Antibody Fv design against a Streptomycetaceae terminase small subunit

Target, the terminase small subunit: MAYYELAKSYRLAQATRTGKKNAKRNIRLHDEVATAVNRQMVSDKRMLGLRALKPSHYVDAAITLVREVPVADLIKAADDFRDQHLGEEGGSASANHYSISTKNDEWLDDMMDELLLANTTGLHGHMINVIVQSLLAQLQAEAPA

Starting Fv, with heavy (HC) and light (LC) chains each numbered sequentially: VH: EVQLVESGGGLVQPKGSLKLSCAASGFTFSDYYMNWVRQAPGKGLEWVARIRPGLLGYVTYYADSVKDRFTISRDDSQSMLYLQMNNLKTEDTAMYYCVRGGFDYWGQGTSVTVSS VL: DIQMTQSPASLSASVGETVTITCRASGNIDFVLAWFQQKQGKSPQLLVYNANNLVDGVPSRFSGSGSGTQYSLKINSLQPEDFGSYYCQHNELSSATFGGGTKLEIK

Predicted structure:
């Protein structure tokens, strides 16, 4: 499930010869989320033997995991994330460029349009953070306790 | 301790209906994918259906053999998983297992027999 | 959908022997493969996940290996409690697929 999508993102990123190239997108992750990705990635590199595994594969797989989730649910989750972090310093986040599939890049553009229509564009960064957290939770749930 | 307890199995006629239940305890049920897996007598394991957690929109998936006849659902407030089975066929005769998303915990199963 | 072909369908071996069960996928499954043991009259139990990771409490005589489309479960130094059925499984977002199973009989 989540591990299949991670492995697929890794495999497709290694295939660089043809025209469906990855897009680069500037994404701001909260430090706690970025740290969780790095911790998961170090563990997964060792477990799976995937030496070229990168944070971008996690971001890409996370978007794939939620493409079927209703927009209203994603907006609600982003709003809840924002509320949980309102009393915390926003300086605990860093912007980086992430390489994601063209299909996921287009989905993010469609999602921004939905946020514009709902007058909630301020939630786009929170939505991405929740999406990444959802992948990490599913990877952990797929690994036996 | 993680526990999954299925119920609602029994004898039913072809084209009949049956609803299976699974009571979950010992973990945060609402965080997990949940599955139904079945095993016909003397046969192998067959995945039947899956439902995602609410944070992932409760999206459902079905094996082709049961699509449009079976409906998986969940009640997170009661920690219950369900399988509504309609238009039952003799081929649906099996032990039905409730399975947590990582496939690490299985119930003991509930038996369904579809026979005229 | 990915299909899983498991072999052999049945296997007979003595205590102390080493056996290998194989699973072949119809396409690349990128290490996303699990192995289950089912003793007669019992629910399946997960042994190996992501091809080569043993679940805590599973004896070290069990090991998983493979990549791409071909995977194996190896049981060293068979014990009486190892008899039963074994299944491989591949998991995708929208489906799960089990192999046909291997019945291991111990003499």
């Amino acid at each position: 499930m989540a591990y299949y999508e991670l492995a697929k993102s890794y495999r497709l990123a290694q295939a660089t010869r043809t025209g469906k190239k990855n897009a680069k997108r500037n994404i701001r992750l909260h430090d706690e989320v970025a740290t969780a990705v790095n911790r998961q990635m170090v563990s997964d590199k060792r477990m799976l033997g995937l030496r070229a595994l990168k944070p971008s594969h996690y971001v890409d797989a996370a978007i794939t995991l939620v493409r079927e989730v209703p927009v209203a649910d994603l907006i609600k989750a982003a709003d809840d994330f924002r509320d949980q972090h309102l009393g915390e310093e926003g300086g605990s986040a860093s912007a980086n460029h992430y390489s994601i599939s063209t299909k996921n890049d287009e989905w993010l553009d469609d999602m921004m349009d939905e946020l514009l229509l709902a007058n909630t564009t301020g939630l786009h960064g929170h939505m991405i953070n929740v999406i990444v957290q959802s992948l990490l939770a599913q990877l952990q749930a797929e690994a036996p306790a | 301790e993680v526990q999954l307890v299925e119920s609602g199995g029994g004898l039913v006629q072809p084209k009949g209906s049956l609803k299976l239940s699974c009571a979950a305890s010992g973990f945060t049920f609402s965080d997990y994918y949940m599955n139904w897996v079945r095993q016909a007598p003397g046969k192998g394991l067959e995945w039947v259906a899956r439902i995602r957690p609410g944070l992932l929109g409760y999206v459902t998936y079905y094996a082709d053999s049961v699509k449009d006849r079976f409906t998986i659902s969940r009640d997170d407030s009661q920690s219950m998983l369900y399988l509504q089975m309609n238009n039952l066929k003799t081929e649906d005769t099996a032990m039905y297992y409730c399975v947590r998303g990582g496939f690490d915990y299985w119930g003991q199963g509930t038996s369904v027999t579809v026979s005229s | 959908d990915i299909q899983m072909t498991q072999s052999p369908a049945s296997l007979s071996a003595s205590v102390g022997e080493t056996v290998t069960i194989t699973c072949r996928a119809s396409g690349n499954i990128d290490f996303v493969l699990a192995w289950f043991q089912q003793k007669q009259g019992k629910s399946p139990q997960l042994l190996v996940y992501n091809a080569n990771n043993l679940v805590d409490g599973v004896p070290s005589r069990f090991s998983g290996s493979g990549s791409g489309t071909q995977y194996s479960l190896k049981i060293n130094s068979l014990q009486p409690e190892d008899f039963g059925s074994y299944y491989c499984q591949h998991n995708e977002l929208s489906s799960a697929t089990f192999g046909g199973g291997t019945k291991l009989e111990i003499k």

All structures and binding changes here came from a computational model assessing predicted interfaces, and none was measured.

1. The first mutant combined HC R50T and LC F31N. HC Arg50 had rested against target Met1, while LC Phe31 grazed target Leu48. Predicted binding was sharply reduced, and the starting design remained the incumbent. The mutant could not be placed reliably on the target. Shortening both side chains may have removed useful nonpolar surface, but their effects could not be separated.

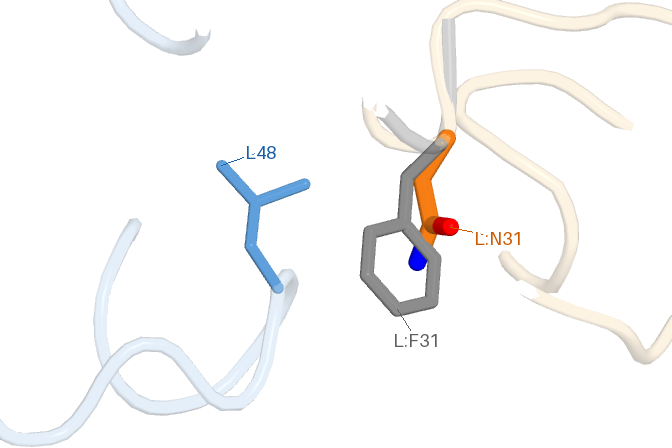
LC F31N near target Leu48, overlaid on the earlier design's pose, with the old side chain gray, the new one orange and target residues blue. Here and below, any dashes link polar atoms that lie close in one sampled model; a bond that most other predictions lack is treated as absent in the text.

2. LC N91D put a negative charge on Asn91, which lay against target Met1 and shared a backbone hydrogen bond with it. The mutation was predicted to diminish binding and was dropped. No dependable pose emerged, though the cost of partly burying a carboxylate was one possible cause.

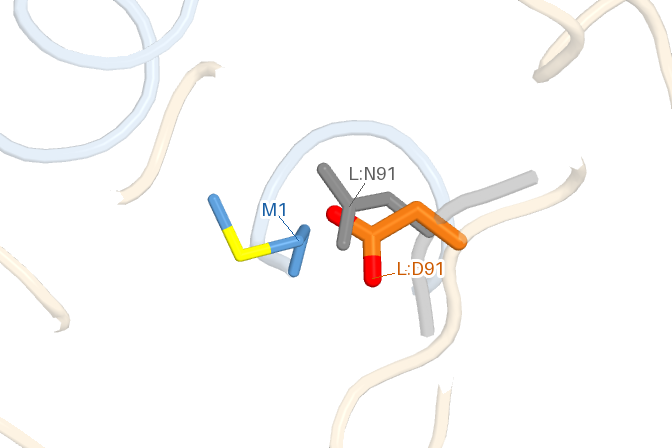
LC N91D beside target Met1.

3. HC G102R added a long, charged side chain in CDR-H3, where Gly102 had only brushed target Ala141 and Glu142. Predicted binding fell far below the incumbent's. The model found no convincing pose, perhaps because arginine lacked room or the loop needed glycine's flexibility.

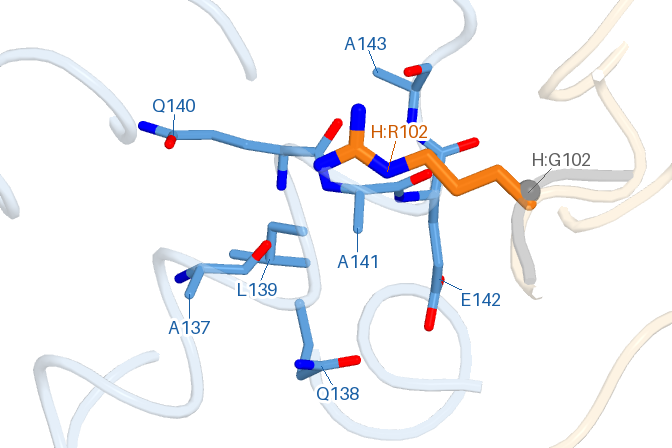
HC G102R overlaid on the earlier design's pose, with target Ala137 through Ala143.

4. LC N50L replaced a polar CDR-H2 partner loop residue, Asn50 of CDR-L2, which sat against target Leu48. Predicted binding was greatly improved, and this mutant became the incumbent. The leucine kept that contact and also reached target Tyr3 and Met47. These three residues formed a hydrophobic patch, which probably suited a branched hydrocarbon better than an amide seeking hydrogen bonds.

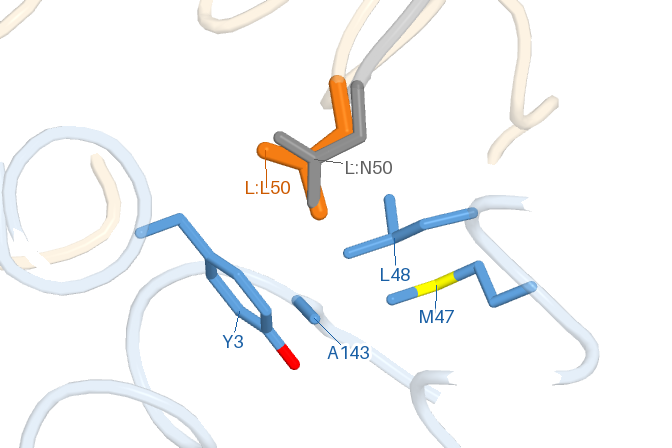
LC N50L with target Tyr3, Met47, Leu48 and Ala143.

5. LC I29T introduced a smaller, polar residue in CDR-L1, where Ile29 had skimmed target Tyr4. Predicted binding was essentially unchanged, so isoleucine stayed. Threonine made equally little contact, suggesting a minor role for this side chain. Contacts gained elsewhere, including LC Asn28 with target Arg11, brought no net benefit.

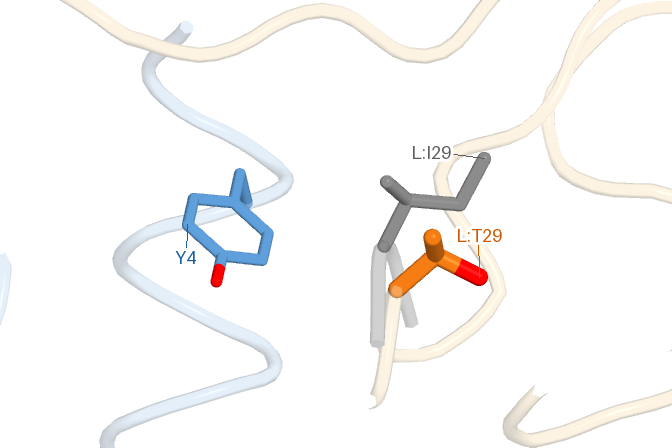
LC I29T near target Tyr4.

6. LC Y49W enlarged framework Tyr49, which lay against target Ala143 and Pro144 and hydrogen-bonded to the proline's backbone. The mutation was predicted to boost binding and joined N50L in the incumbent. Tryptophan lost the hydrogen bond but kept the packing and added target Tyr3 and Met47. Its broader ring may have helped by bridging that patch and the target's C-terminal tail. Changes elsewhere could also have contributed: HC Leu56 met target Leu65, and LC Glu92 formed a backbone hydrogen bond with target Met1.

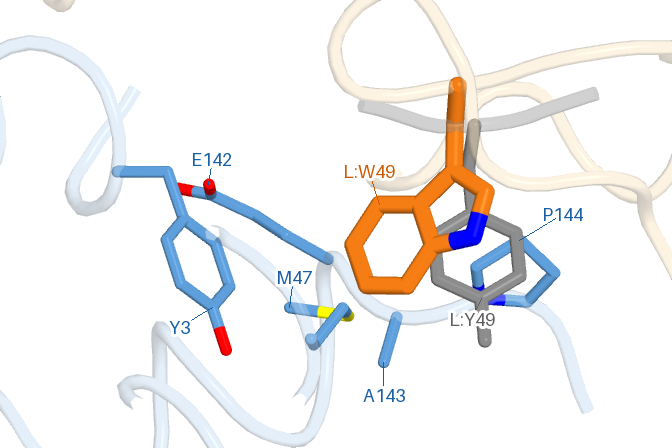
LC Y49W with target Tyr3, Met47, Ala143 and Pro144.

7. LC I29V was paired with LC N53E. Ile29 had marginal contact with target Tyr4, and Asn53 leaned on target Met47. Predicted binding held level, and neither mutation was kept. Both new residues reproduced the old contacts, so the added charge at position 53 apparently found no useful partner.

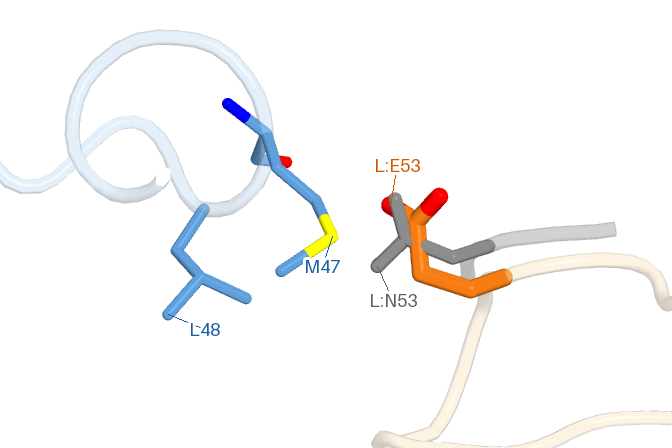
LC N53E beside target Met47 and Leu48.

8. HC L55S shortened a CDR-H2 leucine that lightly touched target Ala77 and Ser134. The incumbent stood, with predicted binding about the same. Serine had no consistent contact with the target, implying that the leucine had contributed little.

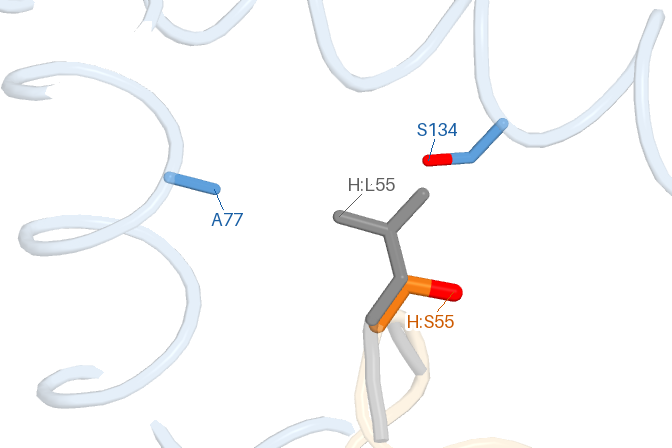
HC L55S near target Ala77 and Ser134.

9. LC W49I and LC L50F changed two neighbors at once. Both had touched target Tyr3 and Met47, with Trp49 also covering target Ala143 and Pro144, and LC Leu50 covering target Leu48. The pair was predicted to diminish binding and was discarded. Phenylalanine kept the leucine's partners, but isoleucine held only Pro144. HC Asp104 and LC Leu46 also lost their contacts with the target's tail, so a looser hold there was a plausible cause.

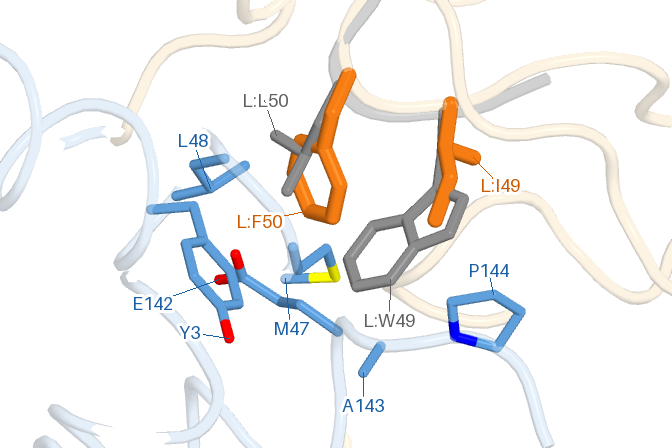
LC W49I and L50F with target Tyr3, Met47, Leu48 and Pro144.

10. LC W49I alone removed the ring spanning target Tyr3, Met47, Ala143 and Pro144. Predicted binding hardly moved, and the incumbent kept tryptophan. Isoleucine touched only Ala143, while contacts elsewhere were both lost and gained, so the contacts did not readily explain this tolerance. The result suggested that the previous mutant's loss came from L50F or from the combination.

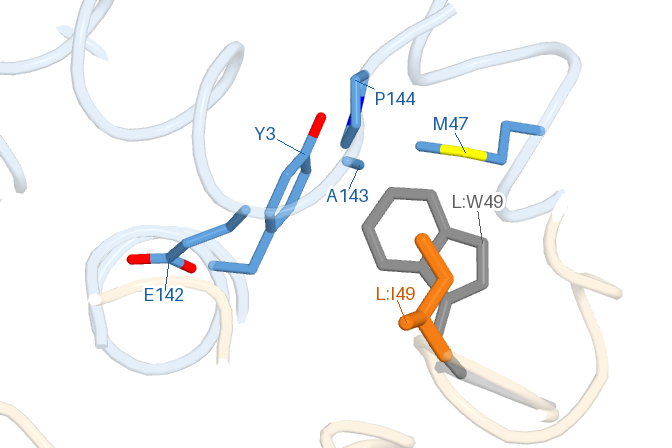
LC W49I with target Tyr3, Met47, Ala143 and Pro144.

11. HC Y33S came together with LC N91D. HC Tyr33 had contacted target Met1 and Glu142, hydrogen-bonding to the latter, and LC Asn91 also touched Met1. Predicted binding was improved, and both mutations entered the incumbent. Ser33 merely grazed target Gln138, while Asp91 stayed against Met1. HC Arg52 gained packing with target Leu65, HC Leu55 with target Ser134, and the LC Asn28 backbone hydrogen-bonded to target Tyr4, although LC Leu50 lost target Met47. Removing the bulky ring may have let the target settle differently. N91D had been unfavorable in the starting design, but Y33S was never tried alone, so neither could take sole credit.

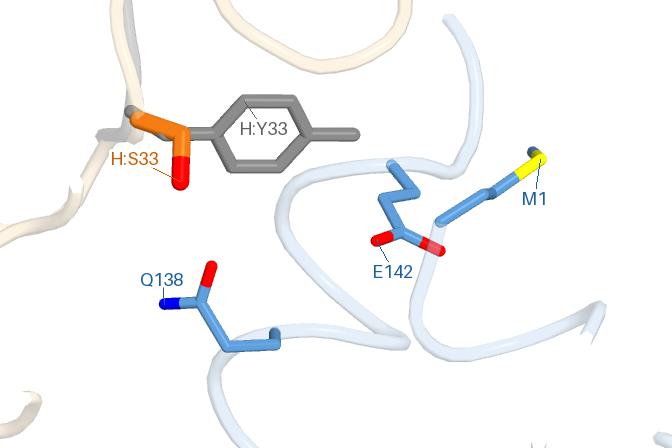
HC Y33S with target Met1, Gln138 and Glu142.

12. HC L55P placed proline where Leu55 now rested on target Ser134. No appreciable change in binding was predicted, and leucine was retained. Proline made only glancing contact with Ser134, and LC Leu93 picked up target Glu5. As with serine, HC position 55 seemed permissive.

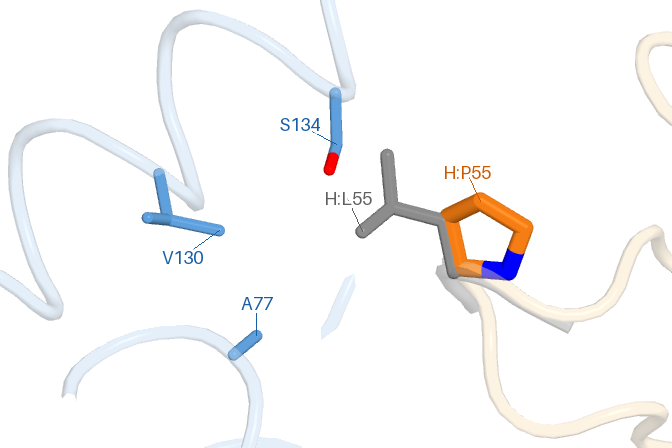
HC L55P near target Ala77, Val130 and Ser134.

13. HC Y32R exchanged the CDR-H1 tyrosine lying against target Ala141 for arginine. Predicted binding roughly matched the incumbent's, and the mutation was not carried forward. Arginine kept the contact and added a hydrogen bond to the Ala141 backbone. The HC Asp31 backbone, however, lost its bond to target Gln138, possibly offsetting this and other gains.

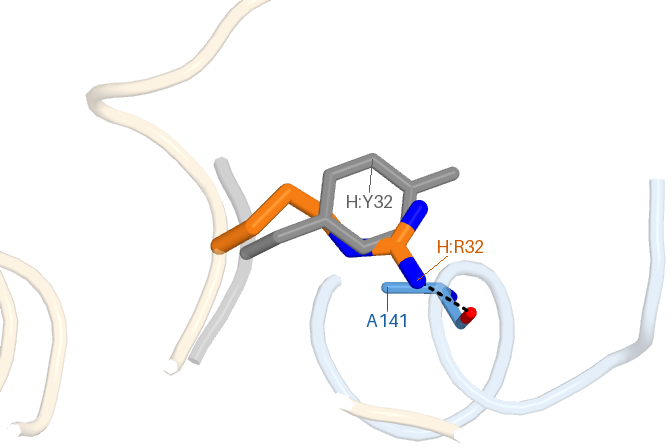
HC Y32R beside target Ala141.

14. LC L50Y and LC D91E enlarged two residues touching target Met1, with the leucine also contacting target Tyr3 and Leu48. Together they were predicted to diminish binding severely, leaving the incumbent in place. Tyrosine kept Leu48 but traded Met1 and Tyr3 for target Tyr4 and Ala7. Glutamate hydrogen-bonded to the Met1 backbone and lay against Tyr4. Hydrogen bonds from HC Asp104 to target Ala145 and from LC Asn28 to Tyr4 disappeared. The extra bulk may have displaced the target, though neither mutation was tested separately.

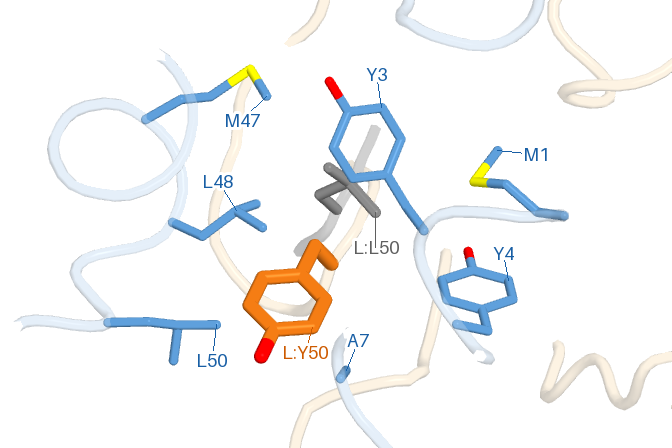
LC L50Y with target Met1, Tyr3, Tyr4, Ala7 and Leu48.

15. LC F31W widened the ring of Phe31, which sat against target Ala7, Leu48 and Leu50. Predicted binding was effectively unaltered, and phenylalanine stayed. Tryptophan touched the same residues, suggesting that the smaller ring already covered this nonpolar surface adequately.

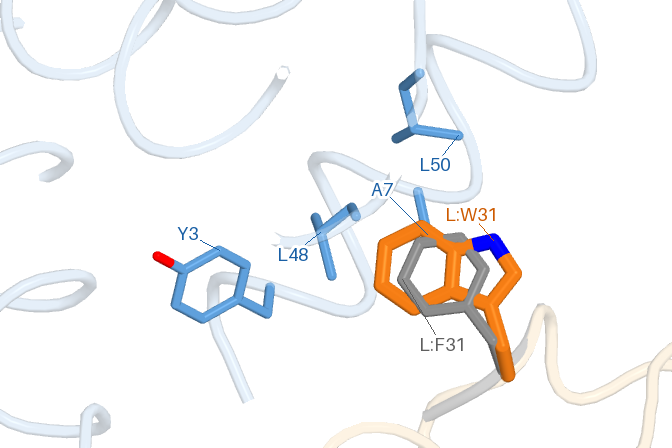
LC F31W with target Tyr3, Ala7, Leu48 and Leu50.

16. LC V32W substituted a large aromatic for the valine nestled against target Met1 and Tyr4. Predicted binding was greatly reduced, and the mutant was set aside. Tryptophan added target Tyr3, but its loop neighbors lost contacts: LC Asn28 and Asp30 with Tyr4, and LC Phe31 with target Ala7. The ring probably wedged CDR-L1 away from the target's N-terminal helix.

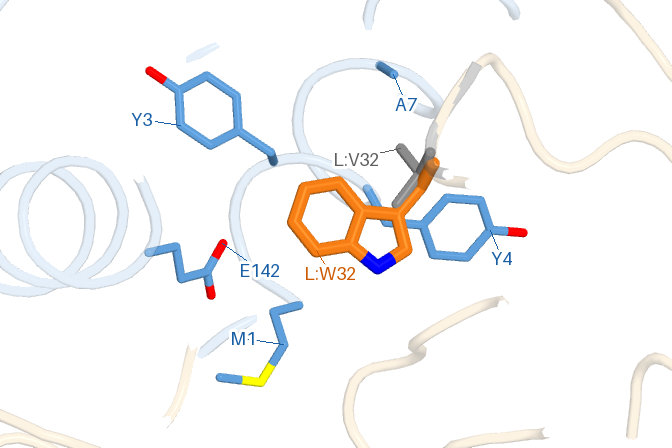
LC V32W with target Met1, Tyr3, Tyr4 and Ala7.

The best design overall was mutant 11, carrying HC Y33S and LC Y49W, N50L and N91D. Its interface was modelled with confidence, and its predicted binding was greatly improved over the start.

Final sequence: VH: EVQLVESGGGLVQPKGSLKLSCAASGFTFSDYSMNWVRQAPGKGLEWVARIRPGLLGYVTYYADSVKDRFTISRDDSQSMLYLQMNNLKTEDTAMYYCVRGGFDYWGQGTSVTVSS VL: DIQMTQSPASLSASVGETVTITCRASGNIDFVLAWFQQKQGKSPQLLVWLANNLVDGVPSRFSGSGSGTQYSLKINSLQPEDFGSYYCQHDELSSATFGGGTKLEIK

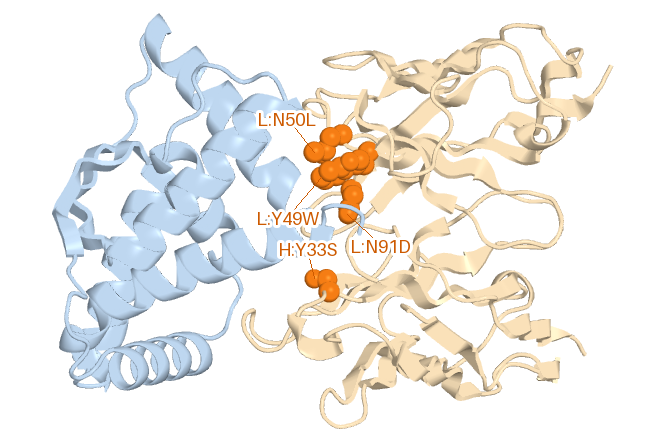
The final complex, with the target pale blue, the binder pale orange and side chains that differ from the start as orange spheres.

The predictions favored hydrophobic coverage of the target's Tyr3, Met47 and Leu48 patch. Leucine at LC 50 gave the clearest gain. At LC 49, tryptophan outperformed tyrosine, although isoleucine did about as well as tryptophan. Near target Met1, they favored compact LC Val32 and the pairing of HC Ser33 with LC Asp91, while either phenylalanine or tryptophan served at LC 31.

Polar contacts, not themselves tested by mutation, completed the modelled interface. They included a salt bridge from LC Asp30 to target Arg11 and hydrogen bonds from HC Arg52, Tyr61 and Asp104 to target Leu65, Glu68 and Ala145, respectively. The changes tried at LC 29 and 53 and HC 32 and 55 offered little. The predictions argued against bulk at LC 32 or HC 102, the HC R50T and LC F31N pair, and both combinations that put an aromatic ring at LC 50.